# Antibody recognition of an archaeal glutaredoxin

The target is a glutaredoxin from Archaea: MDKQILIELFTSPTCPYCPKAKKIAERIVKELPNALLIERDVTINENAEISRKYGIQGVPTMIINGTYRIVGVPNSEREVINYLKQI

The starting antibody Fv, numbered sequentially along each chain, is: VH: EVQLVESGGGVVQPGGSLRLSCAVSGFTIDDASMHWVRQAPGKGLDWVSLILGDEGKTYYADSVKGRFTISRDSSKNSLYLQMNSLRTEDTALYYCAKAGYNEENGGWMYLEIWGQGTMVTVSS VL: DIQMTQSPSSLSASVGDRVTITCRASQSVRKVVNWYQQKPGKAPKLLIYVADNLQSGVPSRFSGSGSGTDFTLTISSLQPEDFATYYCQQTFSAPFTFGPGTKVDIK

Folding the sequences together gives this model.
Amino acid sequence: MDKQILIELFTSPTCPYCPKAKKIAERIVKELPNALLIERDVTINENAEISRKYGIQGVPTMIINGTYRIVGVPNSEREVINYLKQI
Amino acid sequence: EVQLVESGGGVVQPGGSLRLSCAVSGFTIDDASMHWVRQAPGKGLDWVSLILGDEGKTYYADSVKGRFTISRDSSKNSLYLQMNSLRTEDTALYYCAKAGYNEENGGWMYLEIWGQGTMVTVSS
Amino acid sequence: DIQMTQSPSSLSASVGDRVTITCRASQSVRKVVNWYQQKPGKAPKLLIYVADNLQSGVPSRFSGSGSGTDFTLTISSLQPEDFATYYCQQTFSAPFTFGPGTKVDIK
Repeated sequence: MDKQILIELFTSPTCPYCPKAKKIAERIVKELPNALLIERDVTINENAEISRKYGIQGVPTMIINGTYRIVGVPNSEREVINYLKQI
Repeated sequence: EVQLVESGGGVVQPGGSLRLSCAVSGFTIDDASMHWVRQAPGKGLDWVSLILGDEGKTYYADSVKGRFTISRDSSKNSLYLQMNSLRTEDTALYYCAKAGYNEENGGWMYLEIWGQGTMVTVSS
Repeated sequence: DIQMTQSPSSLSASVGDRVTITCRASQSVRKVVNWYQQKPGKAPKLLIYVADNLQSGVPSRFSGSGSGTDFTLTISSLQPEDFATYYCQQTFSAPFTFGPGTKVDIK
């Protein structure tokens, strides 16, 4: 039974490491057929409010299913994928 | 040791062009985000332009969009600012600056290291 | 564009005084405000980044605070070398605007 996986990647246009985090997030979603990636630009007011709710202080930050958080660029793409396959 | 040295300033008439250079040492220019900031005589700091590290996306202040172009050359380890259609209000000391970034503090940029500036005077 | 204002525009103070400089953004910039010191004829020098982080090599008498739209730079005990102009800057969203500066003069 495969549950829907929502990956929210919080970024900004001028974030130096956000392009790398985005490429990693895209590869993760490509390997997981029930995963959806949403990029949230924190300089847009709606996304700023969402980031406040999550307590996000910086970019990039990945939030998975509203609970699992990765601050900064993910250290291991495979560890993230393995975690997601088990939930 | 990180150093930034600007050059290419001078006196030019309105409508003219200049190219500023910033020679960097102590790091590879493609790995860093680099800024131009200017200061008119007796005035405050005015942010001009940014080139991001890696992919090199560029950003400009509205007052210079379409007239100024930021670029870099990895073979010369140098940053450039091509300034066209210069106006008297572009008269300023132009600094290049290297951005710092600290992932532990949210990954936001700050202008960590500055050059000493090169003077651009636009007058009739 | 996010406008940055500073208060006061200038002040006179004595060695040993506690000095507080404020900076206000026209909209929220989270904590993404940096502070710079500039002495006449010199390039700016970074003091504080991301509201409250002290740059390496900067004396501990400098501190920063704030979030949202309101930010402060504090010098707990003013020294002779601290007479300078101080600028805030937001780097939350381009263009990365500076405040107009606060000049701190000897009384």

All structures and binding changes described here are computed predictions, not laboratory measurements.

## CDR-H2 and the target's P13–P16 loop

Heavy-chain L52F is predicted to bind far worse than the starting design. The original leucine, in CDR-H2, rests against target T14. Phenylalanine keeps the hydrophobic character in a larger, flatter shape, but the mutant cannot be placed on the target with confidence, so no contacts explain the loss. The starting design remains the current lead.

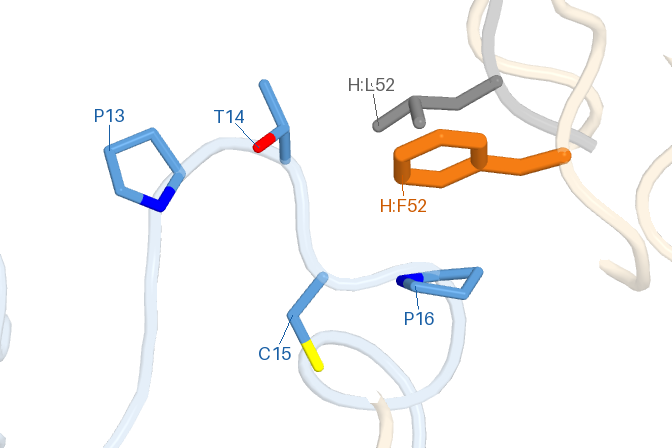
Heavy-chain L52F near target P13, T14, C15 and P16, with the old side chain in gray, the new one in orange and target residues in blue. Only one of the repeated predictions is pictured each time, with dashes for its possible hydrogen bonds; a bond that most other predictions lack is treated as absent in the text.

Heavy-chain L50M+Y59H performs about the same as the current lead in silico. Both positions lie in CDR-H2. Methionine takes over the leucine's contact with target T14. Histidine lies against target P13 and T14 as the tyrosine does, but lacks its hydrogen bond to the P13 backbone. Preserved packing may be enough here, although the two substitutions could also offset each other. Neither is kept.

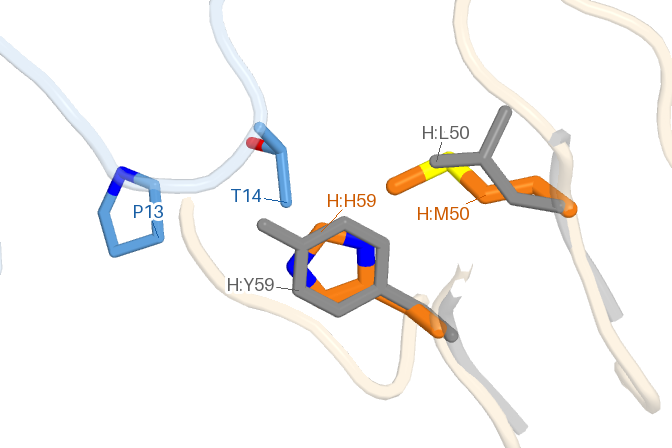
Heavy-chain L50M+Y59H beside target P13 and T14.

Heavy-chain L52Q+Y101L underperforms by a wide margin in silico. Glutamine puts a polar amide where leucine touches target T14, and leucine replaces the CDR-H3 ring that covers target P16 and Y17. Aromatic rings make good partners for proline, so the second substitution could be costly too. With no reliable pose, the loss cannot be assigned to either, and both are dropped.

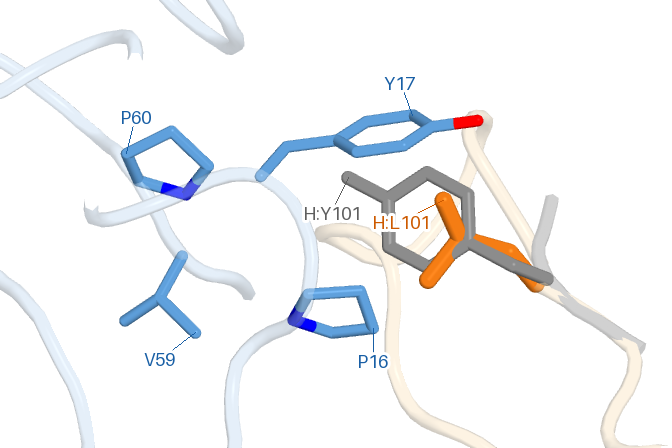
Heavy-chain Y101L, with the mutant laid onto the earlier design's pose, near target P16, Y17, V59 and P60.

Heavy-chain L52V+Y59G is predicted to bind much worse and is set aside. Valine shortens the side chain facing target T14, while glycine removes the ring that packs on target P13 and T14 and hydrogen-bonds to the P13 backbone. Together they plausibly leave this loop poorly supported, though the modelled complex is too uncertain to show it.

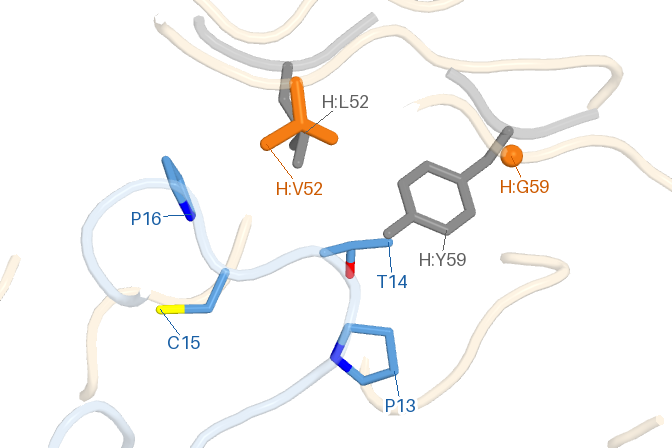
Heavy-chain L52V+Y59G near target P13, T14, C15 and P16.

## CDR-L1 and the target's helix at S51

Light-chain R30F outperforms the current lead in silico. The CDR-L1 arginine hydrogen-bonds to target S51 and to the backbone of target I56. Phenylalanine gives up those bonds and packs against S51 instead, while heavy-chain Y59 loses its packing on target P13. This patch appears to suit a nonpolar ring better than a flexible, charged side chain, whose hydrogen bonds must compete with water. The mutant becomes the current lead.

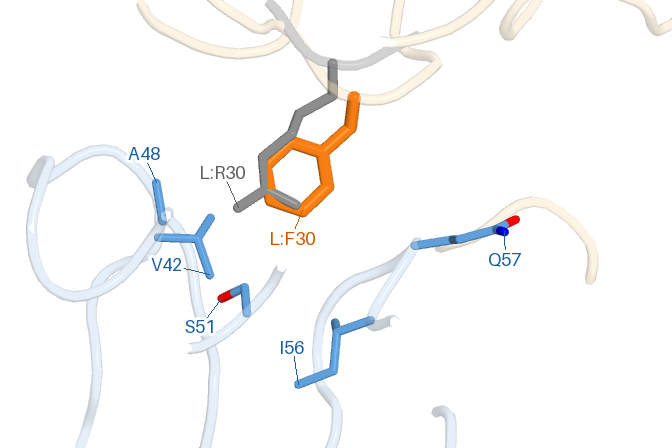
Light-chain R30F among target V42, A48, S51, I56 and Q57.

## The heavy-chain loops around target T14 and Y17

Heavy-chain D30S+L52Y is predicted to bind better. Position 30, in CDR-H1, makes no steady contact with the target as either aspartate or serine. Y52 keeps the leucine's contact with target T14, extends to P16 and hydrogen-bonds to the P13 backbone. Elsewhere in the heavy chain, Y59 regains its packing on target P13, E103 gains packing and a hydrogen bond at target V73, and M109 loses its contact with target T14.

Given the poor showing of phenylalanine at position 52, the tyrosine hydroxyl may be what makes a ring worthwhile there. That remains an inference, because L52Y arrives with D30S and in a design that already carries light-chain R30F. Both new substitutions join the current lead.

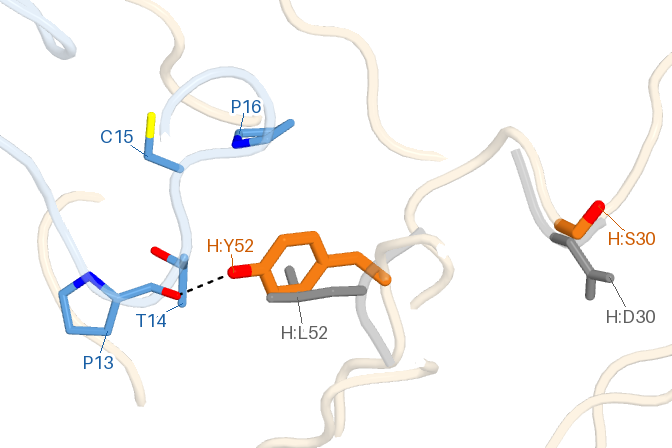
Heavy-chain D30S+L52Y, with target P13, T14, C15 and P16.

Heavy-chain E103T is predicted to bind worse. In the current lead, this CDR-H3 glutamate packs against target Y17 and V73, hydrogen-bonds to the V73 backbone and uses its own backbone to bond to Y17. Threonine retains only the packing on Y17. It is probably too short to span the gap between these two parts of the target, and the glutamate stays.

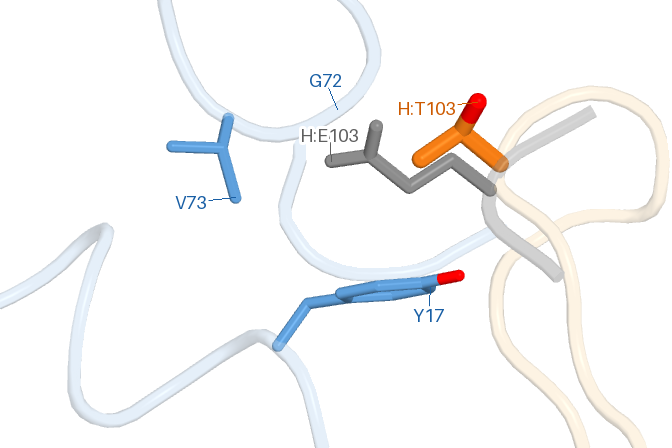
Heavy-chain E103T near target Y17, G72 and V73.

Heavy-chain L50I falls far below the current lead in silico and is not adopted. Leucine here packs on target T14, whereas the isoleucine mutant yields no dependable pose. The two residues are isomers, which suggests that shape matters more than hydrophobicity alone. Isoleucine branches at the β-carbon, next to the backbone, and may fit poorly where leucine and the unbranched methionine are accommodated.

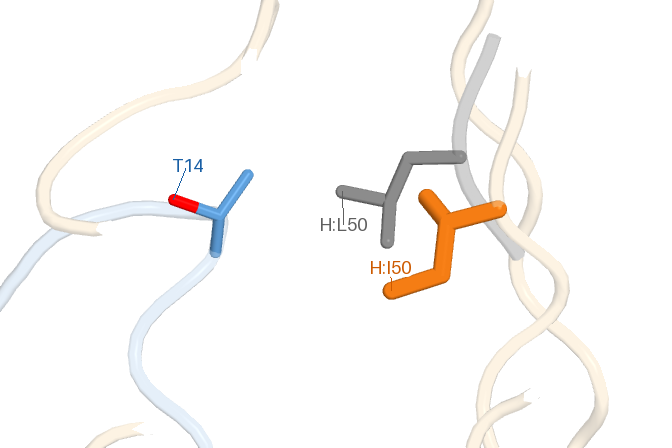
Heavy-chain L50I beside target T14.

## CDR-H3 and the light-chain loops

Heavy-chain N102P + light-chain A94V is predicted to bind far worse. N102, in CDR-H3, only grazes target Y17, and proline makes no steady contact. Light-chain position 94, in CDR-L3, brushes target T14 as either alanine or valine. The larger changes are nearby: heavy-chain E103 loses its packing on target Y17 and its hold on V73, while heavy-chain G107 gains a backbone hydrogen bond with target V59. This suggests a rearranged CDR-H3, but the mutant alone cannot separate the two substitutions. The current lead is unchanged.

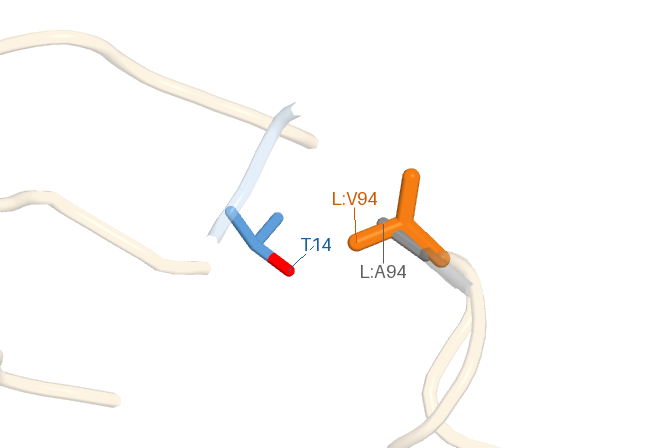
Light-chain A94V, one of this mutant's two substitutions, beside target T14.

Heavy-chain L50T + light-chain F92Y underperforms heavily in silico. Threonine puts a smaller, polar, β-branched residue in place of the leucine against target T14. Tyrosine adds a hydroxyl to the CDR-L3 ring that packs on target V42 and T43. The result fits the idea that heavy-chain position 50 disfavors β-branching, but the pose is unresolved and F92Y may contribute. Neither is retained.

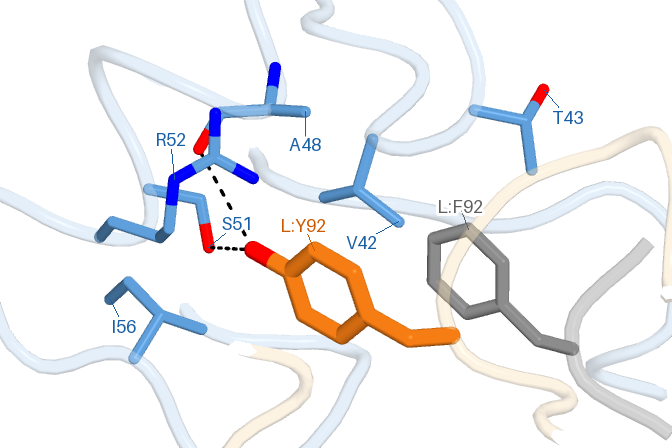
Light-chain F92Y near target V42, T43, A48, S51, R52 and I56.

Light-chain A94V on its own is predicted to bind worse. Valine, like alanine, makes only glancing contact with target T14, and light-chain F30 loses its packing on target V42. The extra bulk gains nothing visible and may shift the light chain slightly on the target. Alanine stays.

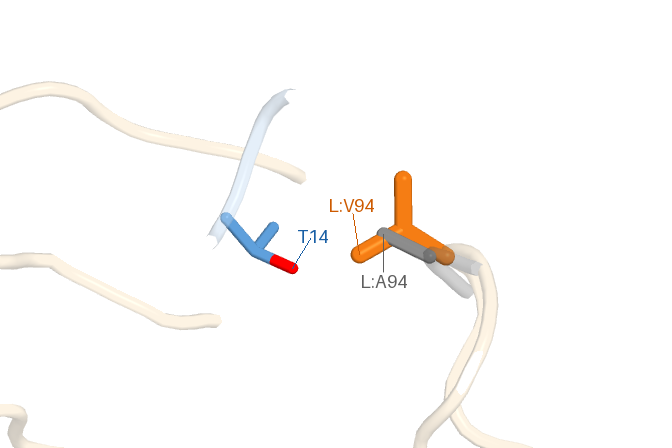
Light-chain A94V beside target T14.

Heavy-chain N102P on its own underperforms by a large margin in silico, so it is enough to account for a drop like that of the earlier pair. The faint contact with target Y17 disappears, and heavy-chain E103 again loses its packing on Y17 and its contacts with V73. New heavy-chain contacts, from N105 to target G58, G107 to target V59 and M109 to target T14, do not compensate. Proline restricts the backbone and lacks an amide hydrogen, so it probably reshapes the loop that positions E103. It is not carried forward.

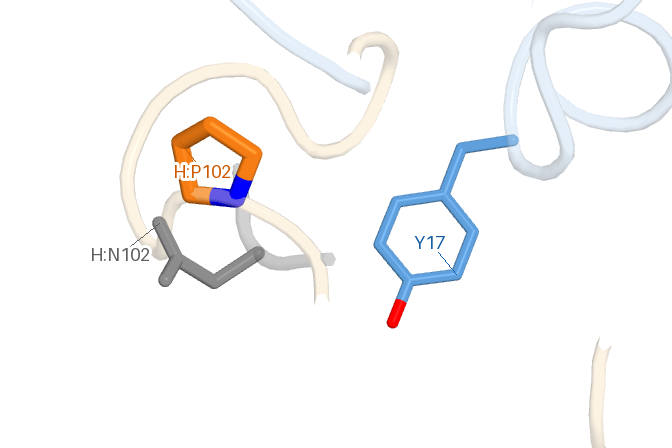
Heavy-chain N102P near target Y17.

Heavy-chain G107M is predicted to bind much worse and is discarded. This CDR-H3 glycine sits close to target C15, P16, Y17 and V59, touching each only lightly. The mutant has no trustworthy pose. A likely reading is that the light contacts reflect a close approach of the backbone, with no room left for methionine.

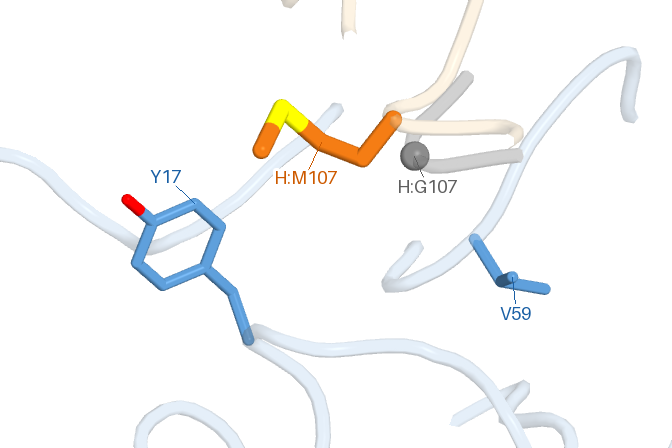
Heavy-chain G107M near target Y17 and V59.

Heavy-chain G106H ranks far below the current lead in silico. The CDR-H3 glycine forms a backbone-to-backbone hydrogen bond with target V59, which histidine exchanges for packing on target G58. Heavy-chain E103 also lets go of target V73, and light-chain F30 of target A48. Glycine may permit a backbone conformation or closeness that histidine cannot match, and it is retained.

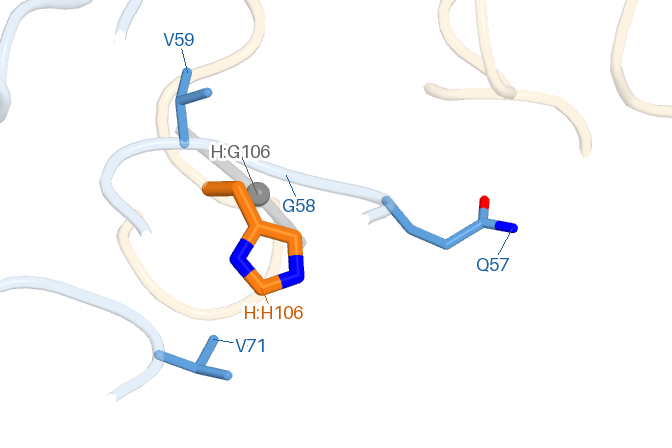
Heavy-chain G106H near target Q57, G58, V59 and V71.

Light-chain V32A+A94V is predicted to bind worse. Position 32, in CDR-L1, has no steady target contact before or after, and position 94 still just skims target T14. Light-chain F30 gains packing on target I56 but loses it on A48. The outcome resembles that of A94V alone, so trimming V32 offers no evident rescue, and the current lead stands.

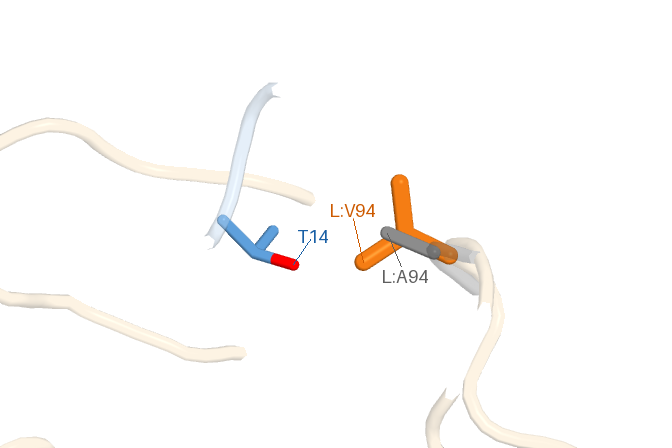
Light-chain A94V, shown without its partner V32A, beside target T14.

## The whole interface

The best design carries light-chain R30F and heavy-chain D30S+L52Y. It is predicted to bind far better than the starting design, with moderate confidence in the modelled interface.

Its sequence is: VH: EVQLVESGGGVVQPGGSLRLSCAVSGFTISDASMHWVRQAPGKGLDWVSLIYGDEGKTYYADSVKGRFTISRDSSKNSLYLQMNSLRTEDTALYYCAKAGYNEENGGWMYLEIWGQGTMVTVSS VL: DIQMTQSPSSLSASVGDRVTITCRASQSVFKVVNWYQQKPGKAPKLLIYVADNLQSGVPSRFSGSGSGTDFTLTISSLQPEDFATYYCQQTFSAPFTFGPGTKVDIK

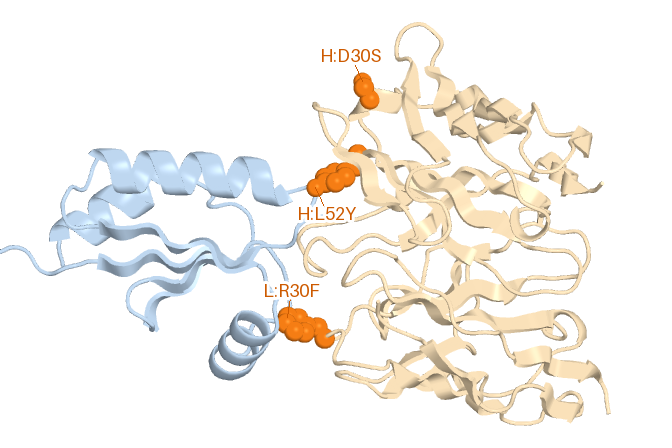
The final complex, with the target in pale blue, the binder in pale orange and side chains that differ from the start as orange spheres.

At the target's P13–P16 loop, the predictions favor close packing combined with hydrogen bonds to the backbone. Heavy-chain Y52, K57 and Y59 bond to target P13, while heavy-chain L50 and Y52 and light-chain F96 pack around target T14. Methionine at heavy-chain 50 with histidine at 59 appears tolerated. Mutants with a β-branched residue at 50, or with phenylalanine, glutamine or valine at 52, fare poorly, although several carry a second substitution.

Along target Y17, V59 and V73, the predictions favor an undisturbed heavy-chain CDR-H3. Its Y101 covers target P16 and Y17, its W108 lies on target G58 and V59, and its long E103 side chain reaches target V73. Glycine is preferred to bulk at 106 and 107, and proline at 102 is best avoided.

On the light-chain side, the predictions favor aromatic packing, with F30 against target V42, A48, S51 and Q57, and F92 against target V42 and T43. Light-chain position 94 does better as alanine than as valine. Across this target, a residue with little direct contact is not necessarily free to change, since it may shape the loop or leave the room that its neighbors need.